# Minibinder substitutions against a Micrococcaceae HPt domain

The binder covers a largely helical surface of a histidine-containing phosphotransfer (HPt) domain protein from Micrococcaceae, where hydrophobic side chains lie among charged and polar ones.

Target: MSPFDGLPPVPAIPYDDDTVPLLDSAVLHRLYEDLDNDEGVWKVFIRDFVALLPSRLESLRLAMTTGDSAGAMAAVLSLKTSSQMVGAERLADLALELERLIRQKAFDGDPSVVLPRLAAGCLVQIKQCAHQTRFFLELHL

Starting binder: DLEEMIEEVANIDDPDFDEAMEKIRRKFLKDTFKELKKLSPNLSRKYVKKIMERYAEKFSEYEKEYKKEKK

In silico complex, binder last:
């Protein structure tokens, strides 16, 4: 056993389901229909999602790194739900798994210690998925 | 309108009612509405209502899963 393992493992988001699409075109098409087939309104909504993605990720990071459990729950659920609106199903799934970890770990320990460790272990994966999601959404603009 | 709809949901007589989750739900819907008005000010009230109802439905689906996990 390695003497370098002086700390418990940092939890990461389990990602074992490559059947979840990065972008579900059917969801995006249903949004188009819900907006009365108005392509201009539809593109504005997609562009707004893309534009807000960095600030949503930053709000999540800040809440987690400062130990703000309620803020982290609000931020991760905002990310999950807004992702579902545009069909970003993989990002939504990652956000939901992070929500479960935040909720579980907030009961198990000190949020000011636990949440920064979760952020270190989990947010790279979410940011990578968000970057990929943005790229494919921008192809529709 | 949206605030009226939130008030109706907030009066759920549910023994599993989670006050902290309800605060998160209300904050989510309020922030989402503000975001929508700010970034898409030309959306008609009809479209704003459609979008907000769908956000509320998606959040309610999460709340159902949340309640099952607590049981």
């Amino acid at each position: 056993m390695s003497p370098f393992d002086g700390l418990p493992p940092v939890p990461a988001i389990p990602y074992d389901d490559d059947t979840v699409p990065l972008l579900d075109s059917a969801v995006l098409h249903r949004l188009y229909e819900d907006l009365d087939n108005d392509e201009g309104v539809w593109k504005v909504f997609i562009r707004d999602f893309v534009a807000l993605l960095p600030s949503r990720l930053e709000s999540l990071r800040l809440a987690m790194t400062t130990g703000d459990s309620a803020g982290a729950m609000a931020a991760v659920l905002s990310l999950k739900t807004s992702s579902q609106m545009v069909g970003a199903e993989r990002l939504a799934d990652l956000a939901l798994e992070l929500e479960r970890l935040i909720r579980q770990k907030a009961f198990d320990g000190d949020p000011s210690v636990v949440l920064p460790r979760l952020a270190a272990g989990c947010l790279v994966q979410i940011k990578q998925c968000a970057h990929q999601t943005r790229f494919f959404l921008e192809l529709h603009l | 309108d949206l605030e009226e709809m939130i008030e109706e949901v907030a009066n759920i007589d549910d023994p599993d009612f989670d006050e902290a989750m309800e605060k998160i739900r209300r904050k989510f819907l309020k922030d989402t509405f503000k975001e929508l008005k700010k970034l898409s000010p030309n959306l008609s009230r009809k479209y704003v209502k459609k979008i907000m109802e769908r956000y509320a439905e998606k959040f309610s689906e999460y709340e159902k899963e949340y309640k099952k996990e607590k049981k």

All structures and effects here are computed predictions, not measurements. Each mutant is built from the running best and compared with it. Residues belong to the binder unless marked as the target's.

## Phenylalanine in place of Leu39, glutamate in place of Lys50

With these substitutions, the binder may well bind far less avidly. Leu39 packs against target Asp48 and Leu52, and Lys50 pairs with target Asp36, which glutamate could repel. The mutant has no reliable pose and is dropped.

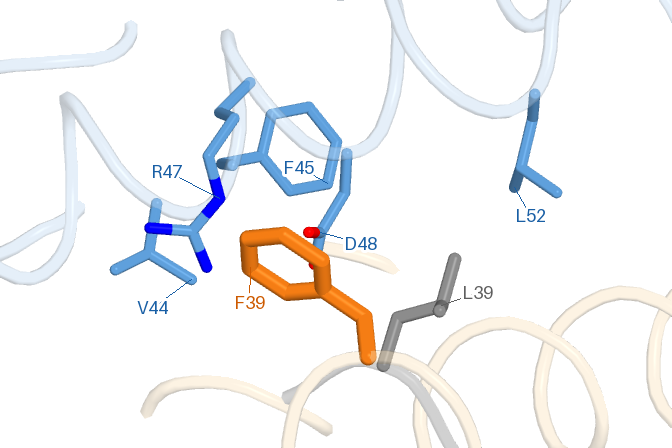
Phenylalanine in place of Leu39, overlaid on the earlier pose near target Asp48 and Leu52, with the old side chain gray, the new orange and target residues blue. The close-ups each come from a single predicted structure, whose polar contacts are dashed; the text counts only contacts that most of the models share.

## Asparagine in place of Tyr62

For predicted binding, this substitution is highly beneficial. On helix 3, tyrosine touches target Leu77, Leu96 and Glu99; asparagine instead meets target Lys80 and hydrogen-bonds to target Gln84. A small amide probably fits this polar spot better. The mutant becomes the running best.

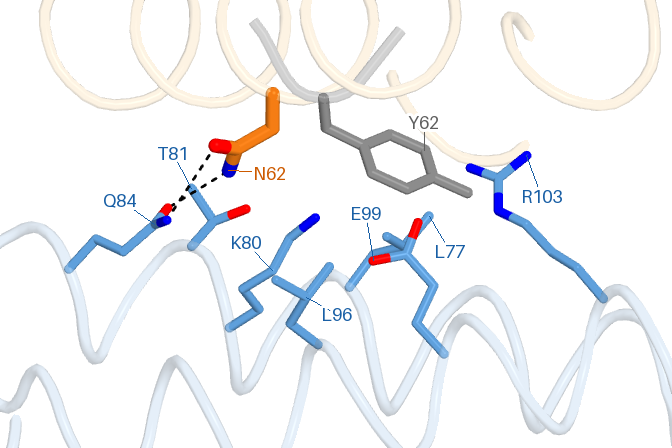
Asparagine in place of Tyr62, near target Leu77, Lys80 and Gln84.

## Methionine in place of Ser40, asparagine in place of Tyr47, serine in place of Tyr55

This mutant shows much poorer predicted binding. Ser40 and Tyr47 hydrogen-bond to target Asp48 and Asp36 respectively, while Tyr55 covers target Phe45, Ser82 and Met85. No dependable pose emerges to single out a cause, and none is kept.

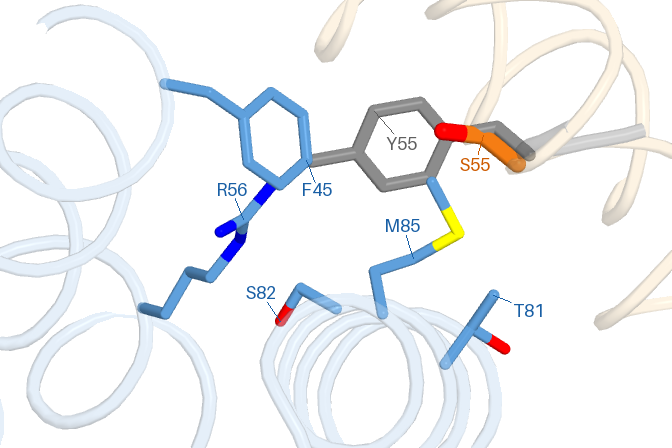
Serine in place of Tyr55, overlaid on the earlier pose near target Phe45 and Met85.

## Isoleucine in place of Met21, glutamate in place of Ser40, leucine in place of Met52

These substitutions raise the binder's predicted affinity. Position 21 loosens its contact with target Leu77, which Ile24 now packs against. Loop position 40 trades its hydrogen bond for packing on target Val44, while position 52 stays off the interface. All three carry forward, their separate contributions unknown.

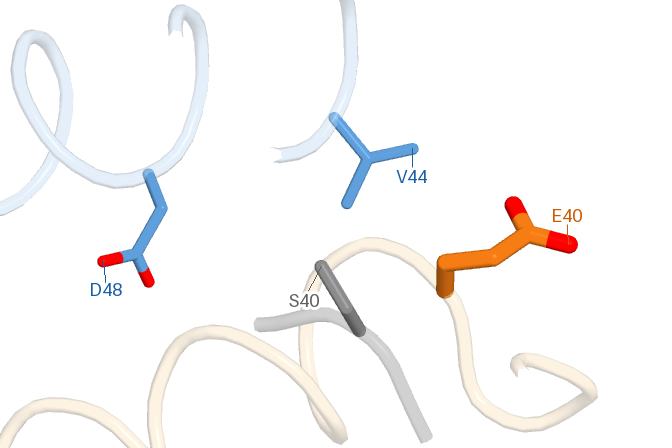
Glutamate in place of Ser40, near target Val44 and Asp48.

## Isoleucine in place of Tyr55, asparagine in place of Phe59, tyrosine in place of Glu69

This set is likely very detrimental to binding. It removes Tyr55's ring, Phe59's packing on target Leu77 and Thr81, and Glu69's salt bridge to target Arg100. The pose becomes uncertain, and the running best stands.

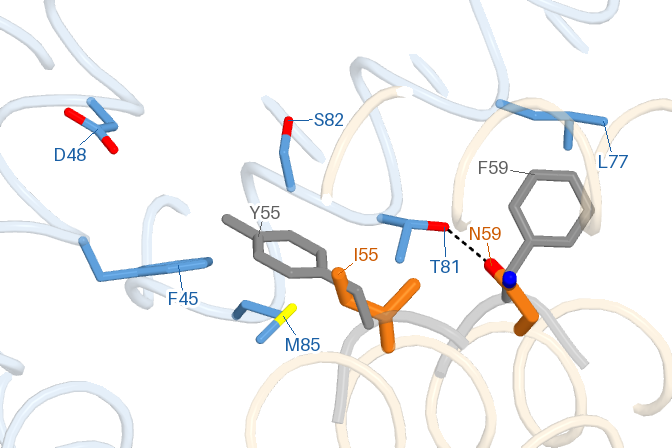
Isoleucine in place of Tyr55 and asparagine in place of Phe59, near target Phe45, Leu77 and Thr81.

## Leucine in place of Ile24, tyrosine in place of Leu43, glutamine in place of Glu69

If these are introduced, the predicted verdict is severe impairment. Ile24 sits against target Met73, Ala74 and Leu77, and Leu43 against target Val41. Altered shapes or Glu69's lost charge could matter, but no trustworthy pose distinguishes them. All are discarded.

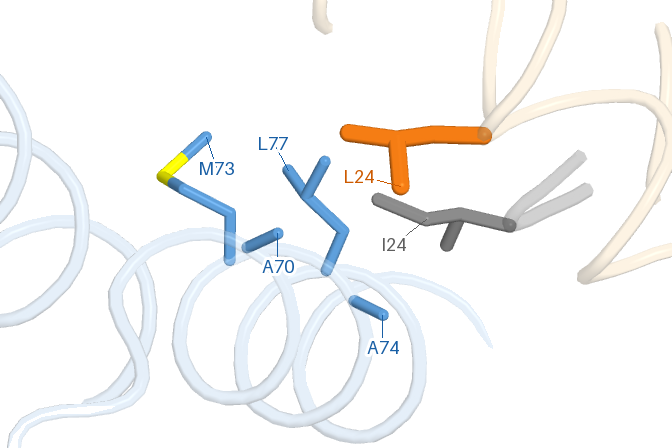
Leucine in place of Ile24, near target Met73, Ala74 and Leu77.

## Glutamine in place of Phe28, asparagine in place of Tyr66

With this pair, the binder may well bind far more weakly. Phe28, on helix 2, touches target Arg56, Ser78, Thr81 and Ser82; glutamine keeps only Ser78. Asn66 merely grazes target Arg103, where tyrosine packs. Lost aromatic surface is a plausible cause, and both rings stay.

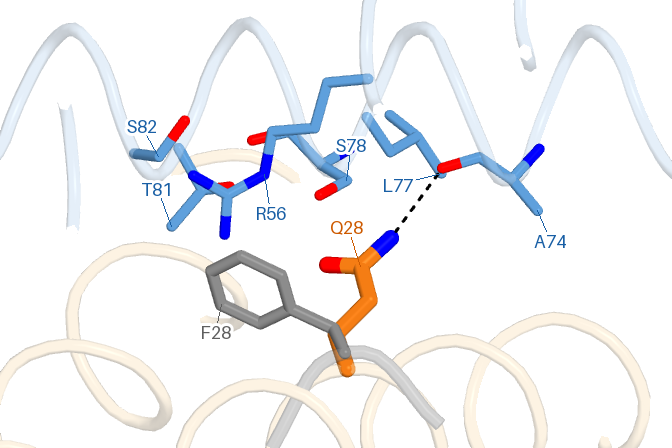
Glutamine in place of Phe28, near target Ser78 and Thr81.

## Phenylalanine in place of Tyr55, leucine in place of Glu69

For predicted binding, this pair is strongly detrimental. Phenylalanine keeps tyrosine's packing partners but lacks its hydroxyl, while leucine forfeits the bridge to target Arg100. Either loss could be responsible, and neither substitution is retained.

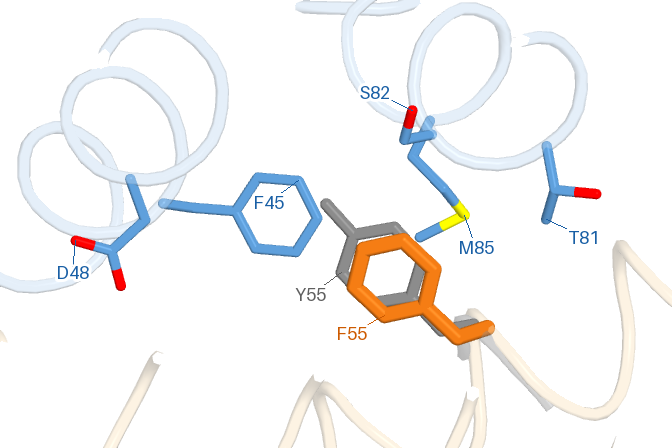
Phenylalanine in place of Tyr55, near target Phe45, Ser82 and Met85.

## Glutamate in place of Lys58

This mutant shows far poorer predicted binding and is set aside. Both side chains pack on target Thr81, Gln84 and Met85, so local contacts do not explain it. Elsewhere, Glu40 nears target Asp48 and Arg54 nears target Arg30, suggesting a shift that brings like charges together.

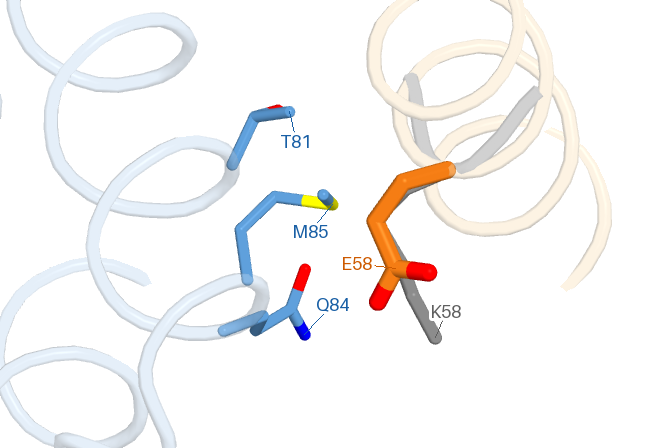
Glutamate in place of Lys58, near target Thr81, Gln84 and Met85.

## Glutamine in place of Glu35, aspartate in place of Phe59, aspartate in place of Glu69

These substitutions sharply lower predicted affinity. Position 35 loses target Asp48 and Ala51, keeping target Leu52. Asp59 abandons hydrophobic target Leu77, and Asp69, apparently too short, scarcely reaches target Arg100. The running best stands.

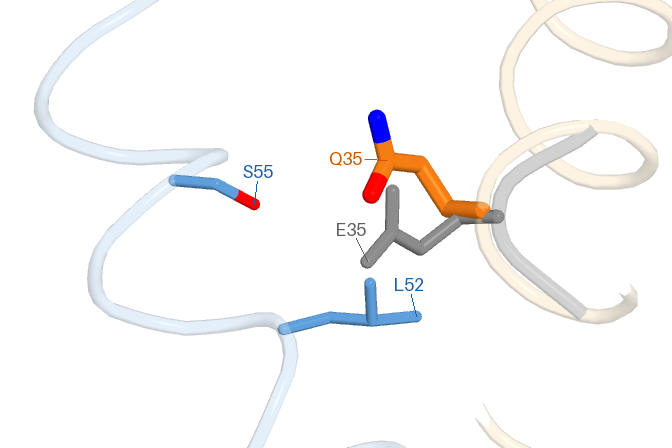
Glutamine in place of Glu35, near target Leu52 and Ser55, with the old binder overlaid on the new pose.

## Methionine in place of Leu39, histidine in place of Tyr47, proline in place of Glu69

This trio is likely highly detrimental to binding. Methionine preserves packing on target Arg47 and Asp48, while histidine keeps target Val41 but loses target Leu35 and Asp36. Proline removes the bridge to target Arg100 and may distort the helix end. None carries forward.

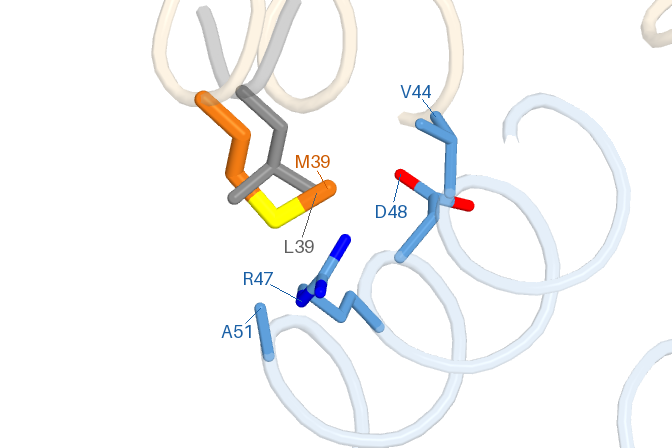
Methionine in place of Leu39, near target Arg47 and Asp48.

## Isoleucine in place of Thr32, asparagine in place of Tyr47

If these are introduced, the predicted verdict is improvement. Isoleucine gives up threonine's hydrogen bond to target Arg56, and asparagine retains only target Val41. The gain may arise elsewhere: Glu40 now pairs with target Arg47, Ile51 packs on target Val41, and Arg54 hydrogen-bonds to target Asp34's backbone. Both join the running best.

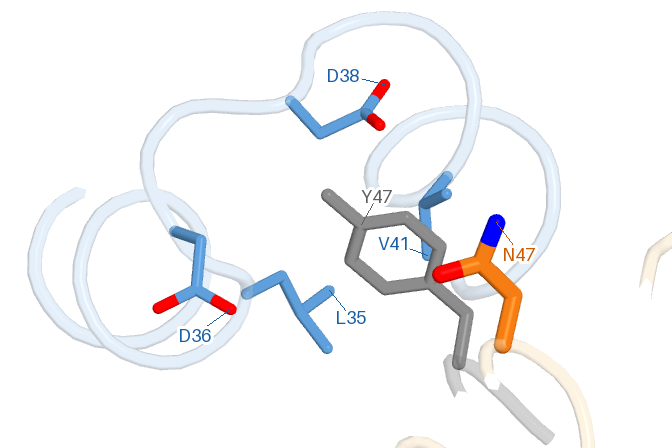
Asparagine in place of Tyr47, near target Leu35, Asp36 and Val41.

## Proline in place of Asp18

With this substitution, the binder may well bind about as before. Neither residue makes lasting target contact from this loop, which probably explains the tolerance. Asp18 stays.

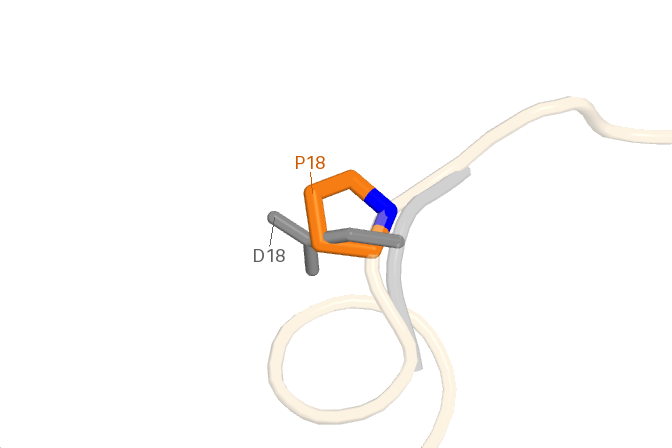
Proline in place of Asp18, with no target residue close enough to draw.

## Glutamine in place of Tyr55

For predicted binding, this substitution is very detrimental, and no reliable pose remains. In this background, a flexible amide seems unable to replace the ring covering target Phe45 and Met85. Tyr55 stays.

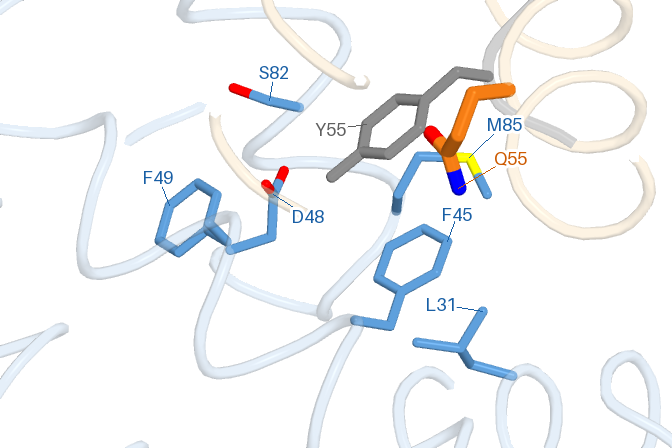
Glutamine in place of Tyr55, overlaid on the earlier pose near target Phe45 and Met85.

## Tryptophan in place of Phe28, tyrosine in place of Glu69

This mutant shows much poorer predicted binding. Tryptophan still packs on target Ser78 and Thr81 and hydrogen-bonds to target Ser82, but Tyr69 loses target Arg100. The broken salt bridge or the larger ring may be the cost; both substitutions are dropped.

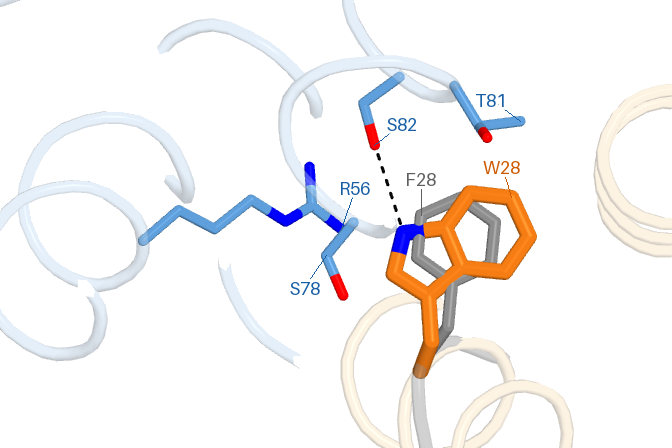
Tryptophan in place of Phe28, near target Ser78, Thr81 and Ser82.

## Methionine in place of Ile24, tyrosine in place of Asn62

These substitutions make predicted affinity fall steeply, leaving the pose unresolved. They alter Ile24's hydrophobic fit and remove the amide bonded to target Thr81 and Gln84. This agrees with the earlier preference for asparagine, though methionine may contribute. Neither is kept.

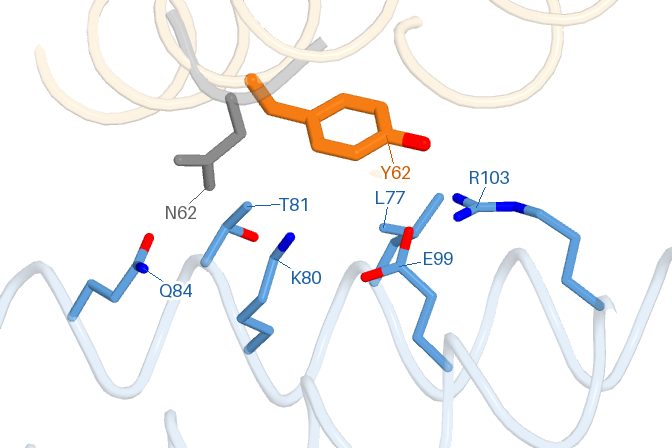
Tyrosine in place of Asn62, near target Lys80, Thr81 and Gln84.

## Histidine in place of Phe28, isoleucine in place of Glu35

This pair is likely very detrimental to binding. It puts a smaller, polar ring where Phe28 packs and a shorter side chain where Glu35 reaches target Asp48, Ala51 and Leu52. Without a credible pose the cause stays open, and the running best stands.

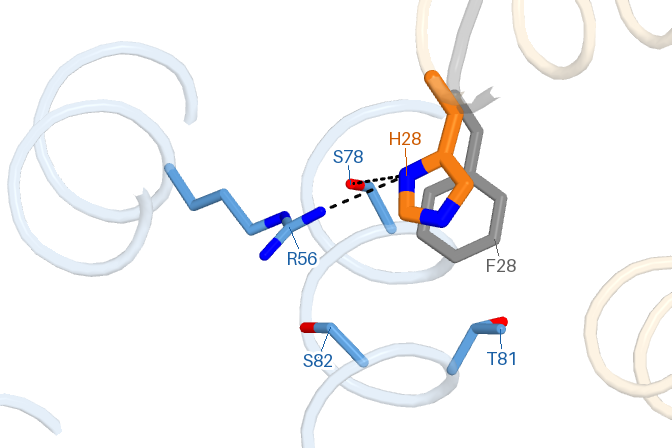
Histidine in place of Phe28, near target Ser78, Thr81 and Ser82.

## Isoleucine in place of Val48, leucine in place of Arg54, glutamine in place of Tyr55

If these are introduced, the predicted verdict is essentially no change. Gln55 packs on target Phe45 and Met85, Leu54 exchanges arginine's hydrogen bond for packing on target Leu35, and position 48 stays off the interface. Since Gln55 alone fares much worse, its companions apparently compensate, perhaps through added hydrophobic contact. The mutant is not adopted.

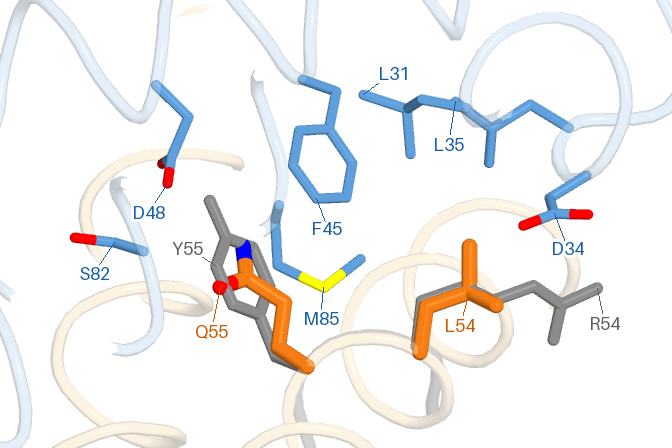
Glutamine in place of Tyr55 and leucine in place of Arg54, near target Leu35, Phe45 and Met85.

## What this target wants from a binder

The best design carries Ile21, Ile32, Glu40, Asn47, Leu52 and Asn62. It has a confidently modelled interface and far better predicted binding than the start.

Final binder: DLEEMIEEVANIDDPDFDEAIEKIRRKFLKDIFKELKKLEPNLSRKNVKKILERYAEKFSENEKEYKKEKK

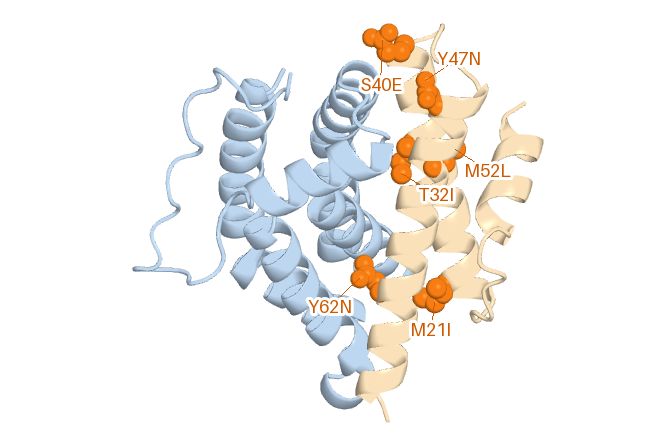
The final complex, with the target pale blue, the binder pale orange and substituted side chains as orange spheres.

The predictions favor a hydrophobic center: Ile24 and Phe59 on target Leu77, Phe28 against target Ser78 and Thr81, and Ile51 and Tyr55 on target Phe45. Beside it they favor a small amide at position 62, hydrogen-bonding to target Thr81 and Gln84, and lysine over glutamate at 58. Position 47 does not need a ring.

Around the edge, the favored design matches charges: Lys50 with target Asp36, and Glu40, Glu63 and Glu69 with target Arg47, Arg103 and Arg100 respectively. Every mutant replacing Glu69 or Phe28 fares far worse, though always with other substitutions present. The predictions weigh most directly against tyrosine at 62, glutamate at 58, and glutamine at 55 without compensating changes.